# Fitting a nanobody to AlpA

Much of this site on AlpA, a CP4-57 regulatory protein from Comamonas, consists of aliphatic and aromatic side chains, with charged groups and loop backbone in between. A binder has to cover the oily parts while leaving the polar groups a partner or a route to water.

The target sequence: MHSSKVDPVLAQFDRLPDSAHIRLHTVTKLFGVSKPTIYRWVRDQKFPAPKHFSNRVSSWNVGELRIALGMPSSH

The starting nanobody, 122 residues long: QVQLVESGGGLVQAGGSLRLSCAASGSTSGIYRMGWYRQAPGKQRELVAVIFPLGLTAYADSVEGRSTISSDNAKNTVYLQLSSLKPEDTAVYYCNAQAFTGNLLTDGEKYWGQGTQVTVSS

In silico complex, binder last:
């Protein structure tokens, strides 16, 4: 029997402002899909493109992810 | 509260096709993800396909190219079309939905149907 507990990824995401950015691992947990799926969606122009802070660091804007989930905008 | 009702399962010969349906009722406005999972005897439940309200879809490798997930928002219904069926596709297929709690994802509600049996004979 599964115990009811707060998923830390979802709790942290809910507290972030729309201007914040999160990394690929968190995006995969948020959407419940694999890393290749996220990049396929980006390639097909159906998902927000990541920002690159360095050659190896990609991140996604939280506000754009909320739109992709169909969430109401933050006011 | 969301209720999910699956239909369309059954016995089919290898190479055949089936269309599974999942109708959602109740407080459906917060649903942000619907999908299909399957569980064969002695195996773990695995994702088959998922759809998001804005049309994003994803498929398990084992059914890619042989399955299509789609939605009819007017009927709050999600469909899984399976084709070129193999005996390995034999499983109970479960509909799943995930919904907001308020404007929050935290411990959002997860809903499961009772499952529909798909049996593929050789």

Both chains are numbered sequentially, with no antibody numbering scheme. All structures and binding outcomes here were computed, and none was measured.

At the start, the nanobody's CDR1 lay against target F31, G32 and L69. CDR2 covered the area around F31, W41 and F47, while CDR3 reached V6, F13, D14 and M71. A script chose the changes and applied each set to the template, meaning the best design up to that point. Changed residues always belong to the binder.

1. T101->V + L105->I ranked about level with the starting design, which remained the template. Neither residue at CDR3 position 101 made steady contact with the target. Isoleucine at 105 traded target M71 for L10, while keeping F13 and the backbone hydrogen bond to D14. One hydrophobic fit had apparently replaced a comparable one.

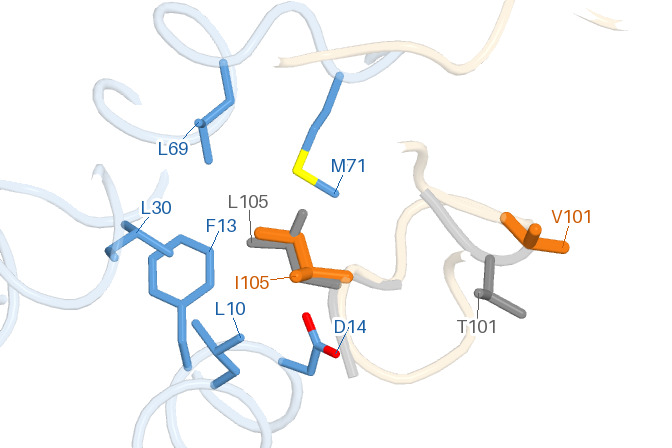
L105->I + T101->V with target L10, F13, D14 and M71, showing old side chains in gray, new ones in orange and target residues in blue. Each close-up shows one of several predicted models, with close polar atoms joined by dashes; only those that persist from model to model count as bonds in the text.

2. P53->K + T106->A came out ahead in the prediction and became the template. Alanine at 106 gave up threonine's contact with target V6 and its side-chain hydrogen bond to D14, but kept the backbone bond and settled against L10 and A11. In CDR2, K53 only grazed target L69 and G70, while its neighbor L54 gained contact with G70. A small methyl group may suit the helix surface, though either change could have supplied the gain.

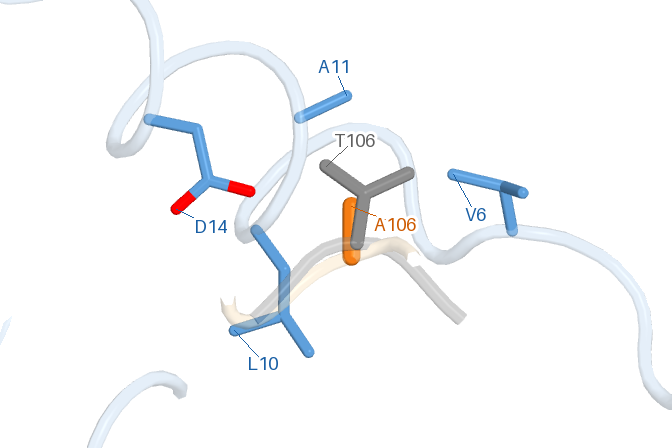
T106->A with target V6, L10, A11 and D14.

3. G102->Y left the ranking essentially unchanged, and the template stayed. Glycine had only brushed target P72, and the tyrosine found no steady partner, so its ring added no lasting interface. Binder L105 lost contact with target M71 at no evident cost.

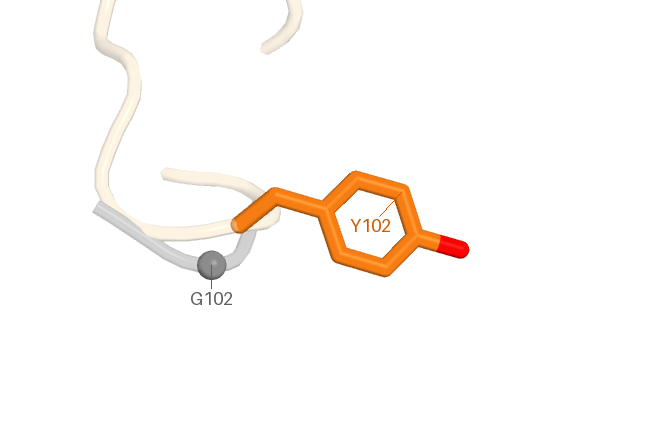
G102->Y, with no target residue near enough to be drawn.

4. L54->S + F100->Q ranked lower and was dropped. Serine formed a hydrogen bond to the backbone of target A68 but lost leucine's contact with G70. In CDR3, F100 had lain across target L69, G70, M71 and P72, whereas glutamine merely skimmed the last two. Binder F52 also lost target W41. The reduced nonpolar cover probably outweighed the new bond.

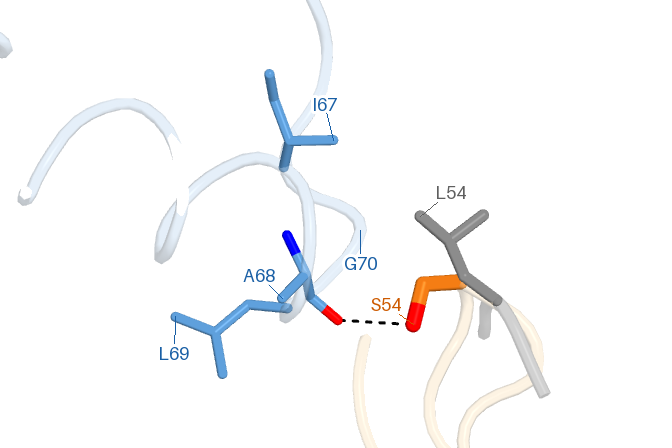
L54->S with target I67, A68, L69 and G70.

5. G102->R + L105->M finished about even with the template and was not kept. Arginine, like tyrosine before it, found nothing steady to hold. Methionine reproduced the contacts leucine made in this template, with target L10, F13, L30, L69 and M71, plus the backbone bond to D14. This hollow seemed to accept hydrophobic side chains of differing shape.

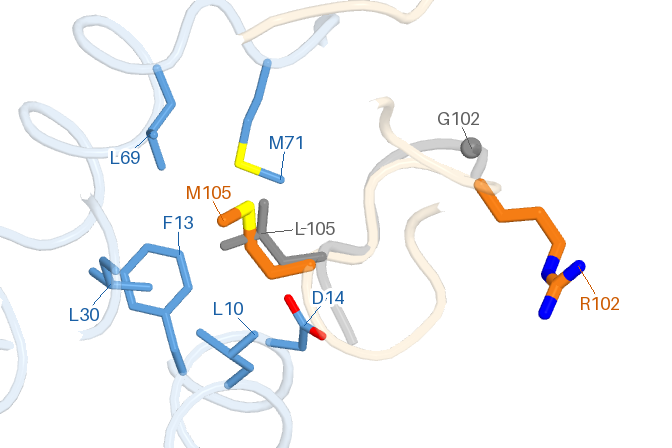
L105->M + G102->R with target L10, F13, D14, L30, L69 and M71.

6. R33->N + A106->L came out behind in the prediction, so the template stood. R33 in CDR1 had lightly touched target F31 and G32, and the shorter asparagine had no steady contact. Leucine at 106 held on to target A11 and the D14 backbone bond but exchanged L10 for V6. Lost reach at 33 or extra bulk at 106 could have been responsible.

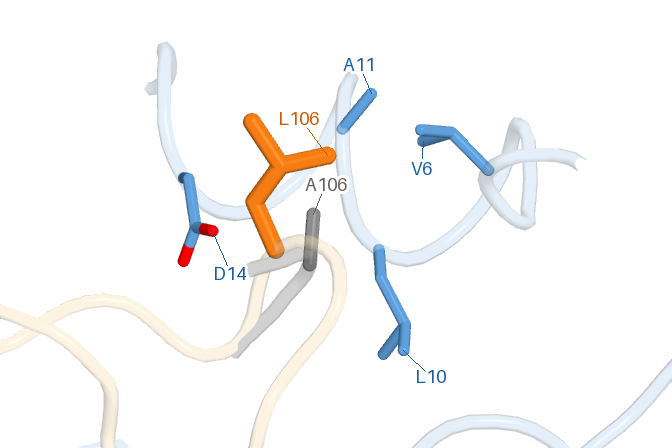
A106->L with target V6, L10, A11 and D14.

7. T57->I + L105->I ranked higher, and both changes entered the template. I57 kept the backbone hydrogen bond to target W41, and neighboring L56 gained contact with F31. I105 retained target L30, L69 and the D14 bond while losing L10, F13 and M71. That thinner packing offers no obvious reason for a gain. L105->I had been part of a neutral pair in trial 1, which hints at position 57, but the templates differed and neither change was tested alone.

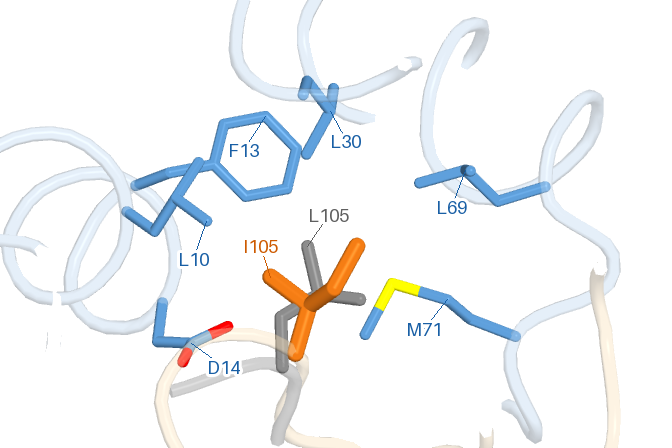
L105->I with target L10, F13, D14, L30, L69 and M71.

8. L56->Q + G102->V fell behind in the prediction and was discarded. L56 had nestled among target F31, W41, K46 and F47. Glutamine kept W41 and hydrogen-bonded to the K46 backbone, but let go of both phenylalanines. Valine at 102 grazed P72 just as glycine had, making the lost aromatic contacts at 56 the likelier cause.

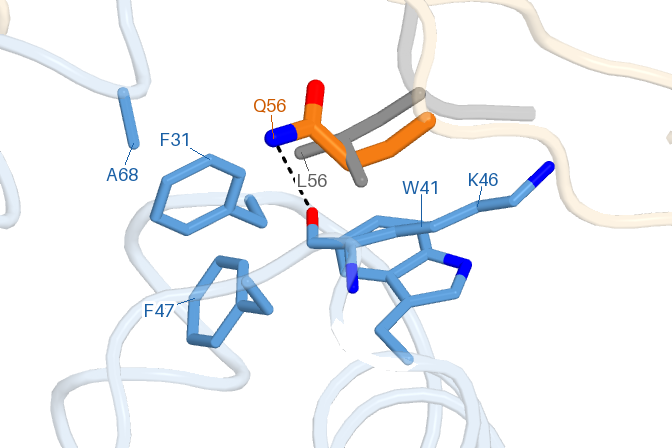
L56->Q with target F31, W41, K46 and F47.

9. F52->Y ranked below the template, which was retained. The phenylalanine in CDR2 had rested against target F31 and W41. Tyrosine gained a hydrogen bond to the F31 backbone and stayed against that residue, but lost W41. Burying a hydroxyl means stripping water from it, and the new bond may not have repaid that cost.

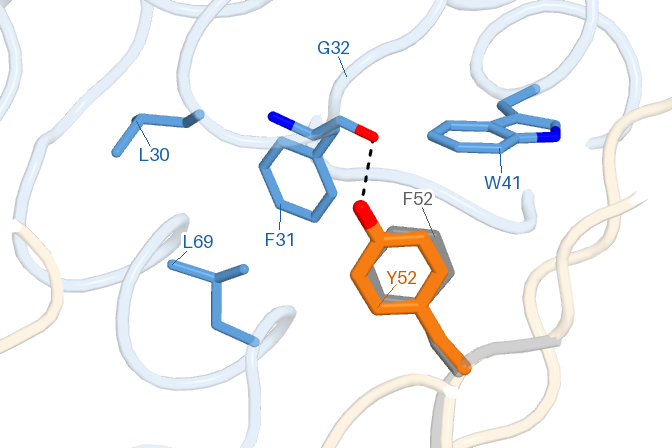
F52->Y with target L30, F31, G32, W41 and L69.

10. A58->Y + D107->M also came out behind in the prediction and was set aside. Both positions had made only glancing contact before. Y58 now lay against target V33 and T37, and M107 against V6. The interface gained contacts, so they do not explain the decline.

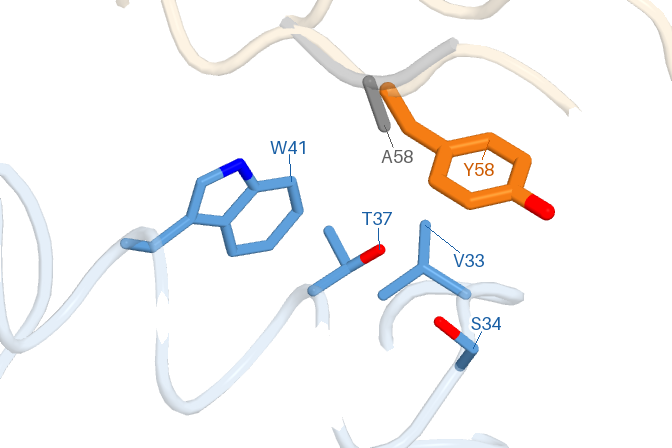
A58->Y with target V33, S34, T37 and W41.

11. Y32->R ranked far lower and was not carried forward. Tyrosine had pressed against target L69, while arginine only brushed L69 and M71. Binder F100 lost target L69 and G70 as well. The ring at 32 may both cover the leucine and brace CDR3, jobs that a flexible, charged side chain would do poorly.

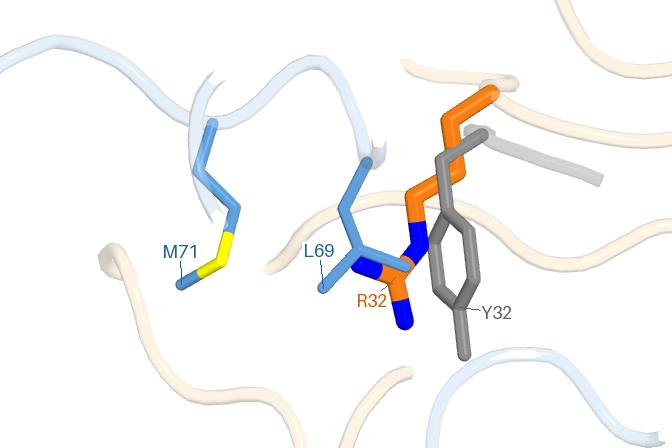
Y32->R with target L69 and M71.

12. G108->A came out ahead in the prediction and joined the template. Neither residue touched the target steadily. Elsewhere in CDR3, I105 gained target F13, and both I105 and F100 lost L69. Alanine restricts the backbone more than glycine, so it may have steadied the loop, but the contacts alone do not account for the gain.

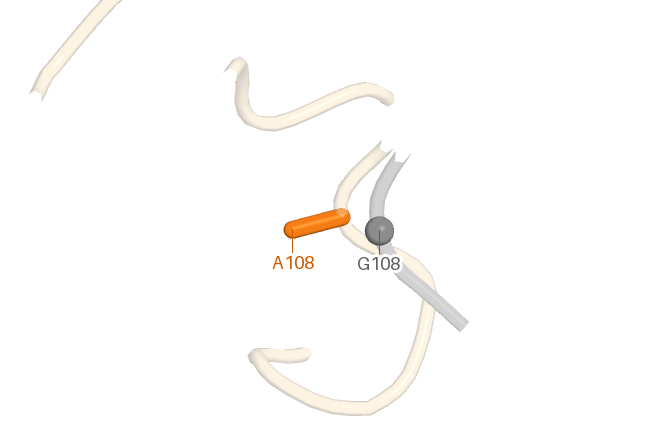
G108->A, with no target residue close enough to appear.

13. L54->A + L56->I ranked lower, leaving the template in place. Alanine lost target G70 and barely reached A68. Isoleucine kept W41, K46 and F47 but missed F31, suggesting that even an isomer of leucine might fit less well here. Binder F100 also lost G70, and a new salt bridge from binder D61 to target R40 did not rescue the pair.

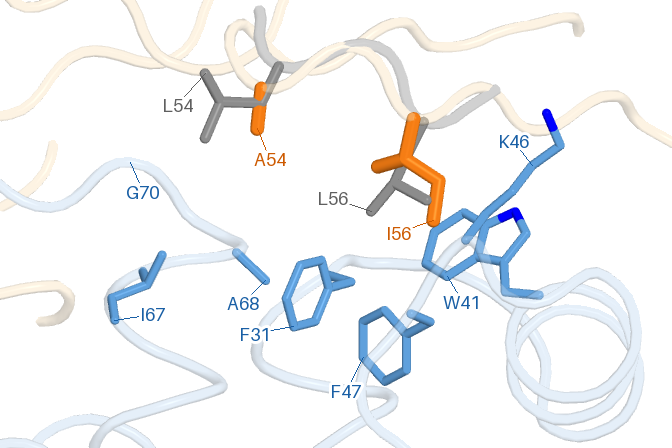
L56->I + L54->A with target F31, W41, K46, F47, A68 and G70.

14. L54->M + L56->D landed far behind in the prediction and was dropped. Methionine preserved the contact with target G70, but aspartate kept only W41 from leucine's set of partners. Binder R33 lost a hydrogen bond to the F31 backbone, and F100 lost G70. A carboxylate in this aromatic pocket was the more probable cause.

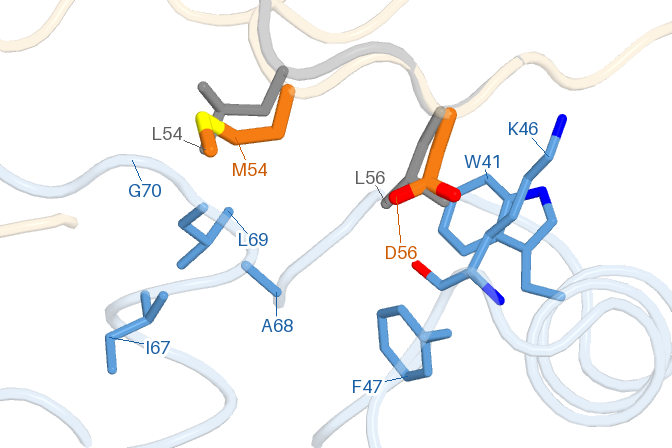
L56->D + L54->M with target W41, K46, F47 and G70.

15. L56->E ranked far below the template and was not kept. Glutamate touched target W41 and K46 but lost F31 and F47, and it formed no salt bridge with the lysine. Made alone, this change supported the inference that the pocket favors nonpolar cover over negative charge.

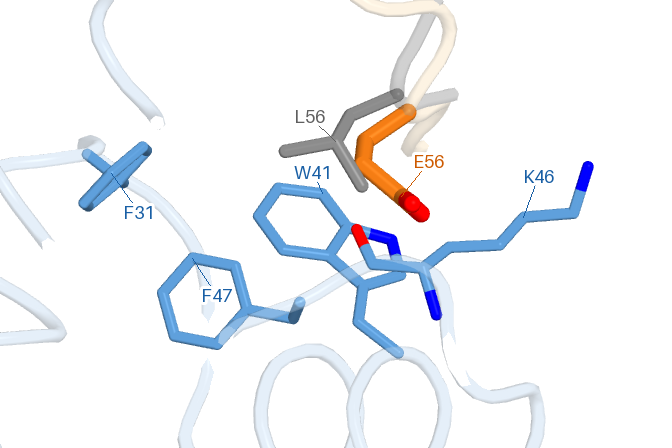
L56->E with target F31, W41, K46 and F47.

16. Y32->K + F52->Y came out far behind in the prediction, and the template held. Lysine met target G70 instead of L69. Y52 again bonded to the F31 backbone, this time keeping W41. In CDR3, F100 traded target G70 and P72 for L69, and I105 lost F13. The drop exceeded that of F52->Y on the previous template, consistent with a further cost from losing the ring at 32.

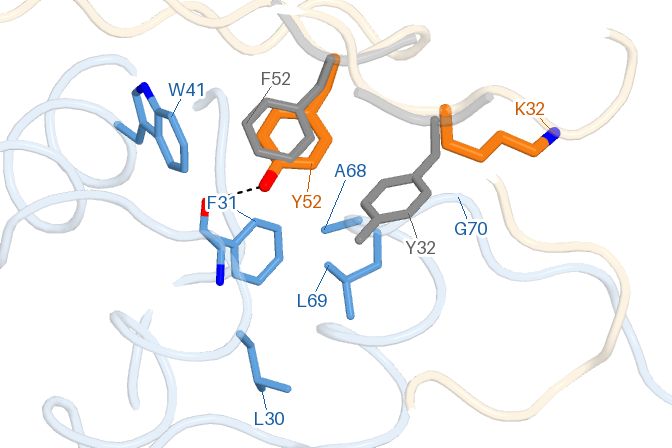
F52->Y + Y32->K with target F31, W41, L69 and G70.

17. L104->Y + A106->S made no real difference to the ranking and was not adopted. Tyrosine leaned on target D14 as leucine had. Serine kept L10, A11 and the backbone bond, and added a side-chain hydrogen bond to D14. That bond may simply have replaced one to water.

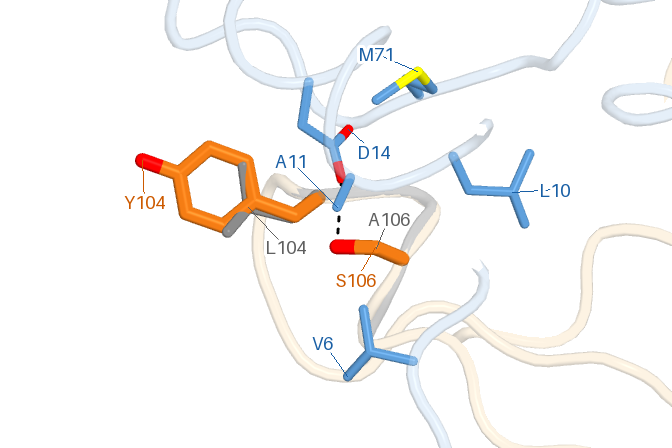
A106->S + L104->Y with target L10, A11 and D14.

18. L56->W ranked about the same as the template, so leucine stayed. Tryptophan kept target F31, W41, K46 and F47, extended to Q45 and A68, and hydrogen-bonded to the A68 backbone. Binder I57 also gained a backbone bond to Q45. The pocket evidently had room for a large ring, but the contacts do not explain why the broader fit brought no advantage.

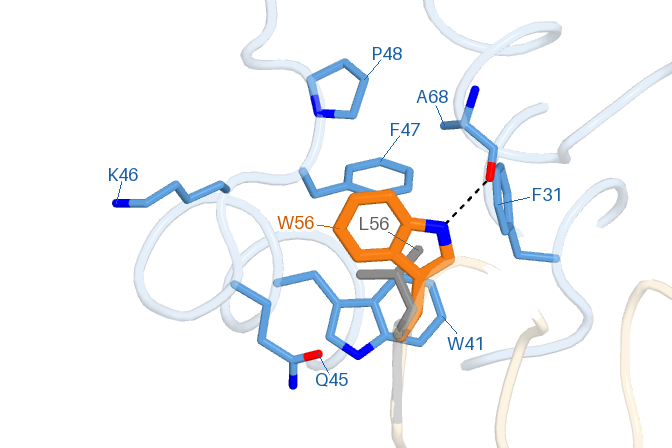
L56->W with target F31, W41, Q45, K46, F47 and A68.

19. L104->R + A106->V drew level in the prediction, and the template was unchanged. Arginine lay against target D14 without forming a salt bridge. Valine added packing against V6 and D14 while keeping L10, A11 and the backbone bond, though binder I105 lost F13. Both positions appeared tolerant of these substitutions.

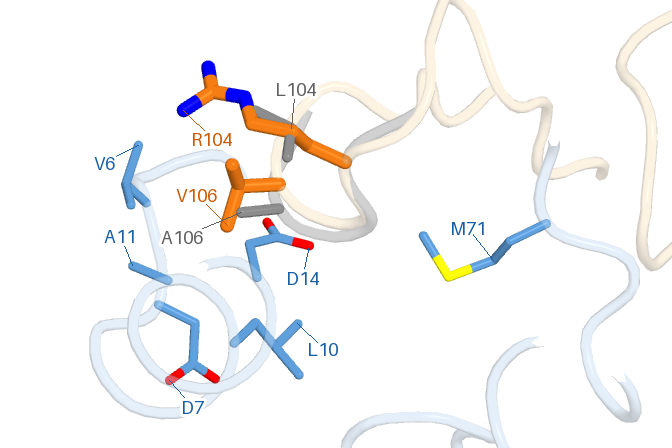
A106->V + L104->R with target V6, L10, A11 and D14.

The best design overall was the template from trial 12, carrying P53->K + T57->I + L105->I + T106->A + G108->A. It ranked far higher than the start, and its interface was predicted with confidence.

The final sequence: QVQLVESGGGLVQAGGSLRLSCAASGSTSGIYRMGWYRQAPGKQRELVAVIFKLGLIAYADSVEGRSTISSDNAKNTVYLQLSSLKPEDTAVYYCNAQAFTGNLIADAEKYWGQGTQVTVSS

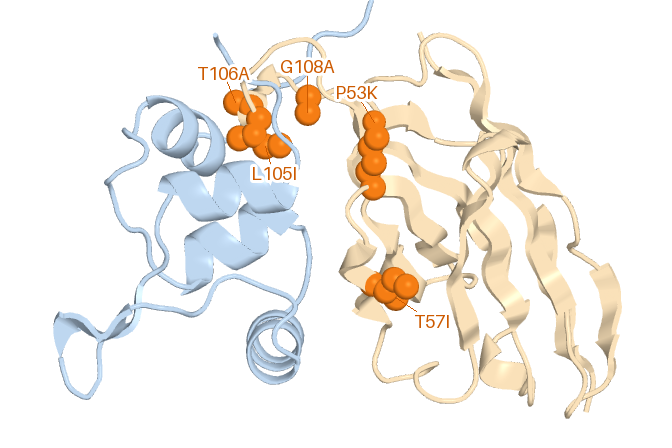
The final complex, with the target in pale blue, the binder in pale orange and side chains that differ from the start as orange spheres.

The predictions favor a binder that covers AlpA's hydrophobic surface with uncharged side chains. Against the target's F31, W41 and F47 cluster, they favor phenylalanine at binder position 52 and leucine or tryptophan at 56. Along target L69 to P72, they favor keeping binder Y32 and, on the weaker evidence of paired changes, L54 and F100.

Position 105 suits isoleucine, leucine or methionine facing target L10, F13, L30 and M71, and 106 suits a small residue such as alanine. Backbone hydrogen bonds from 105 and 106 to target D14, and from 57 to W41, persisted through substitutions at those positions. Alanine is preferred to glycine at 108, while 102 and 104 appear permissive.

The predictions argue most strongly against an acidic residue at 56 or a basic one in place of Y32. They also discourage trading nonpolar packing for a hydrogen bond, or adding bulk merely to gain contacts.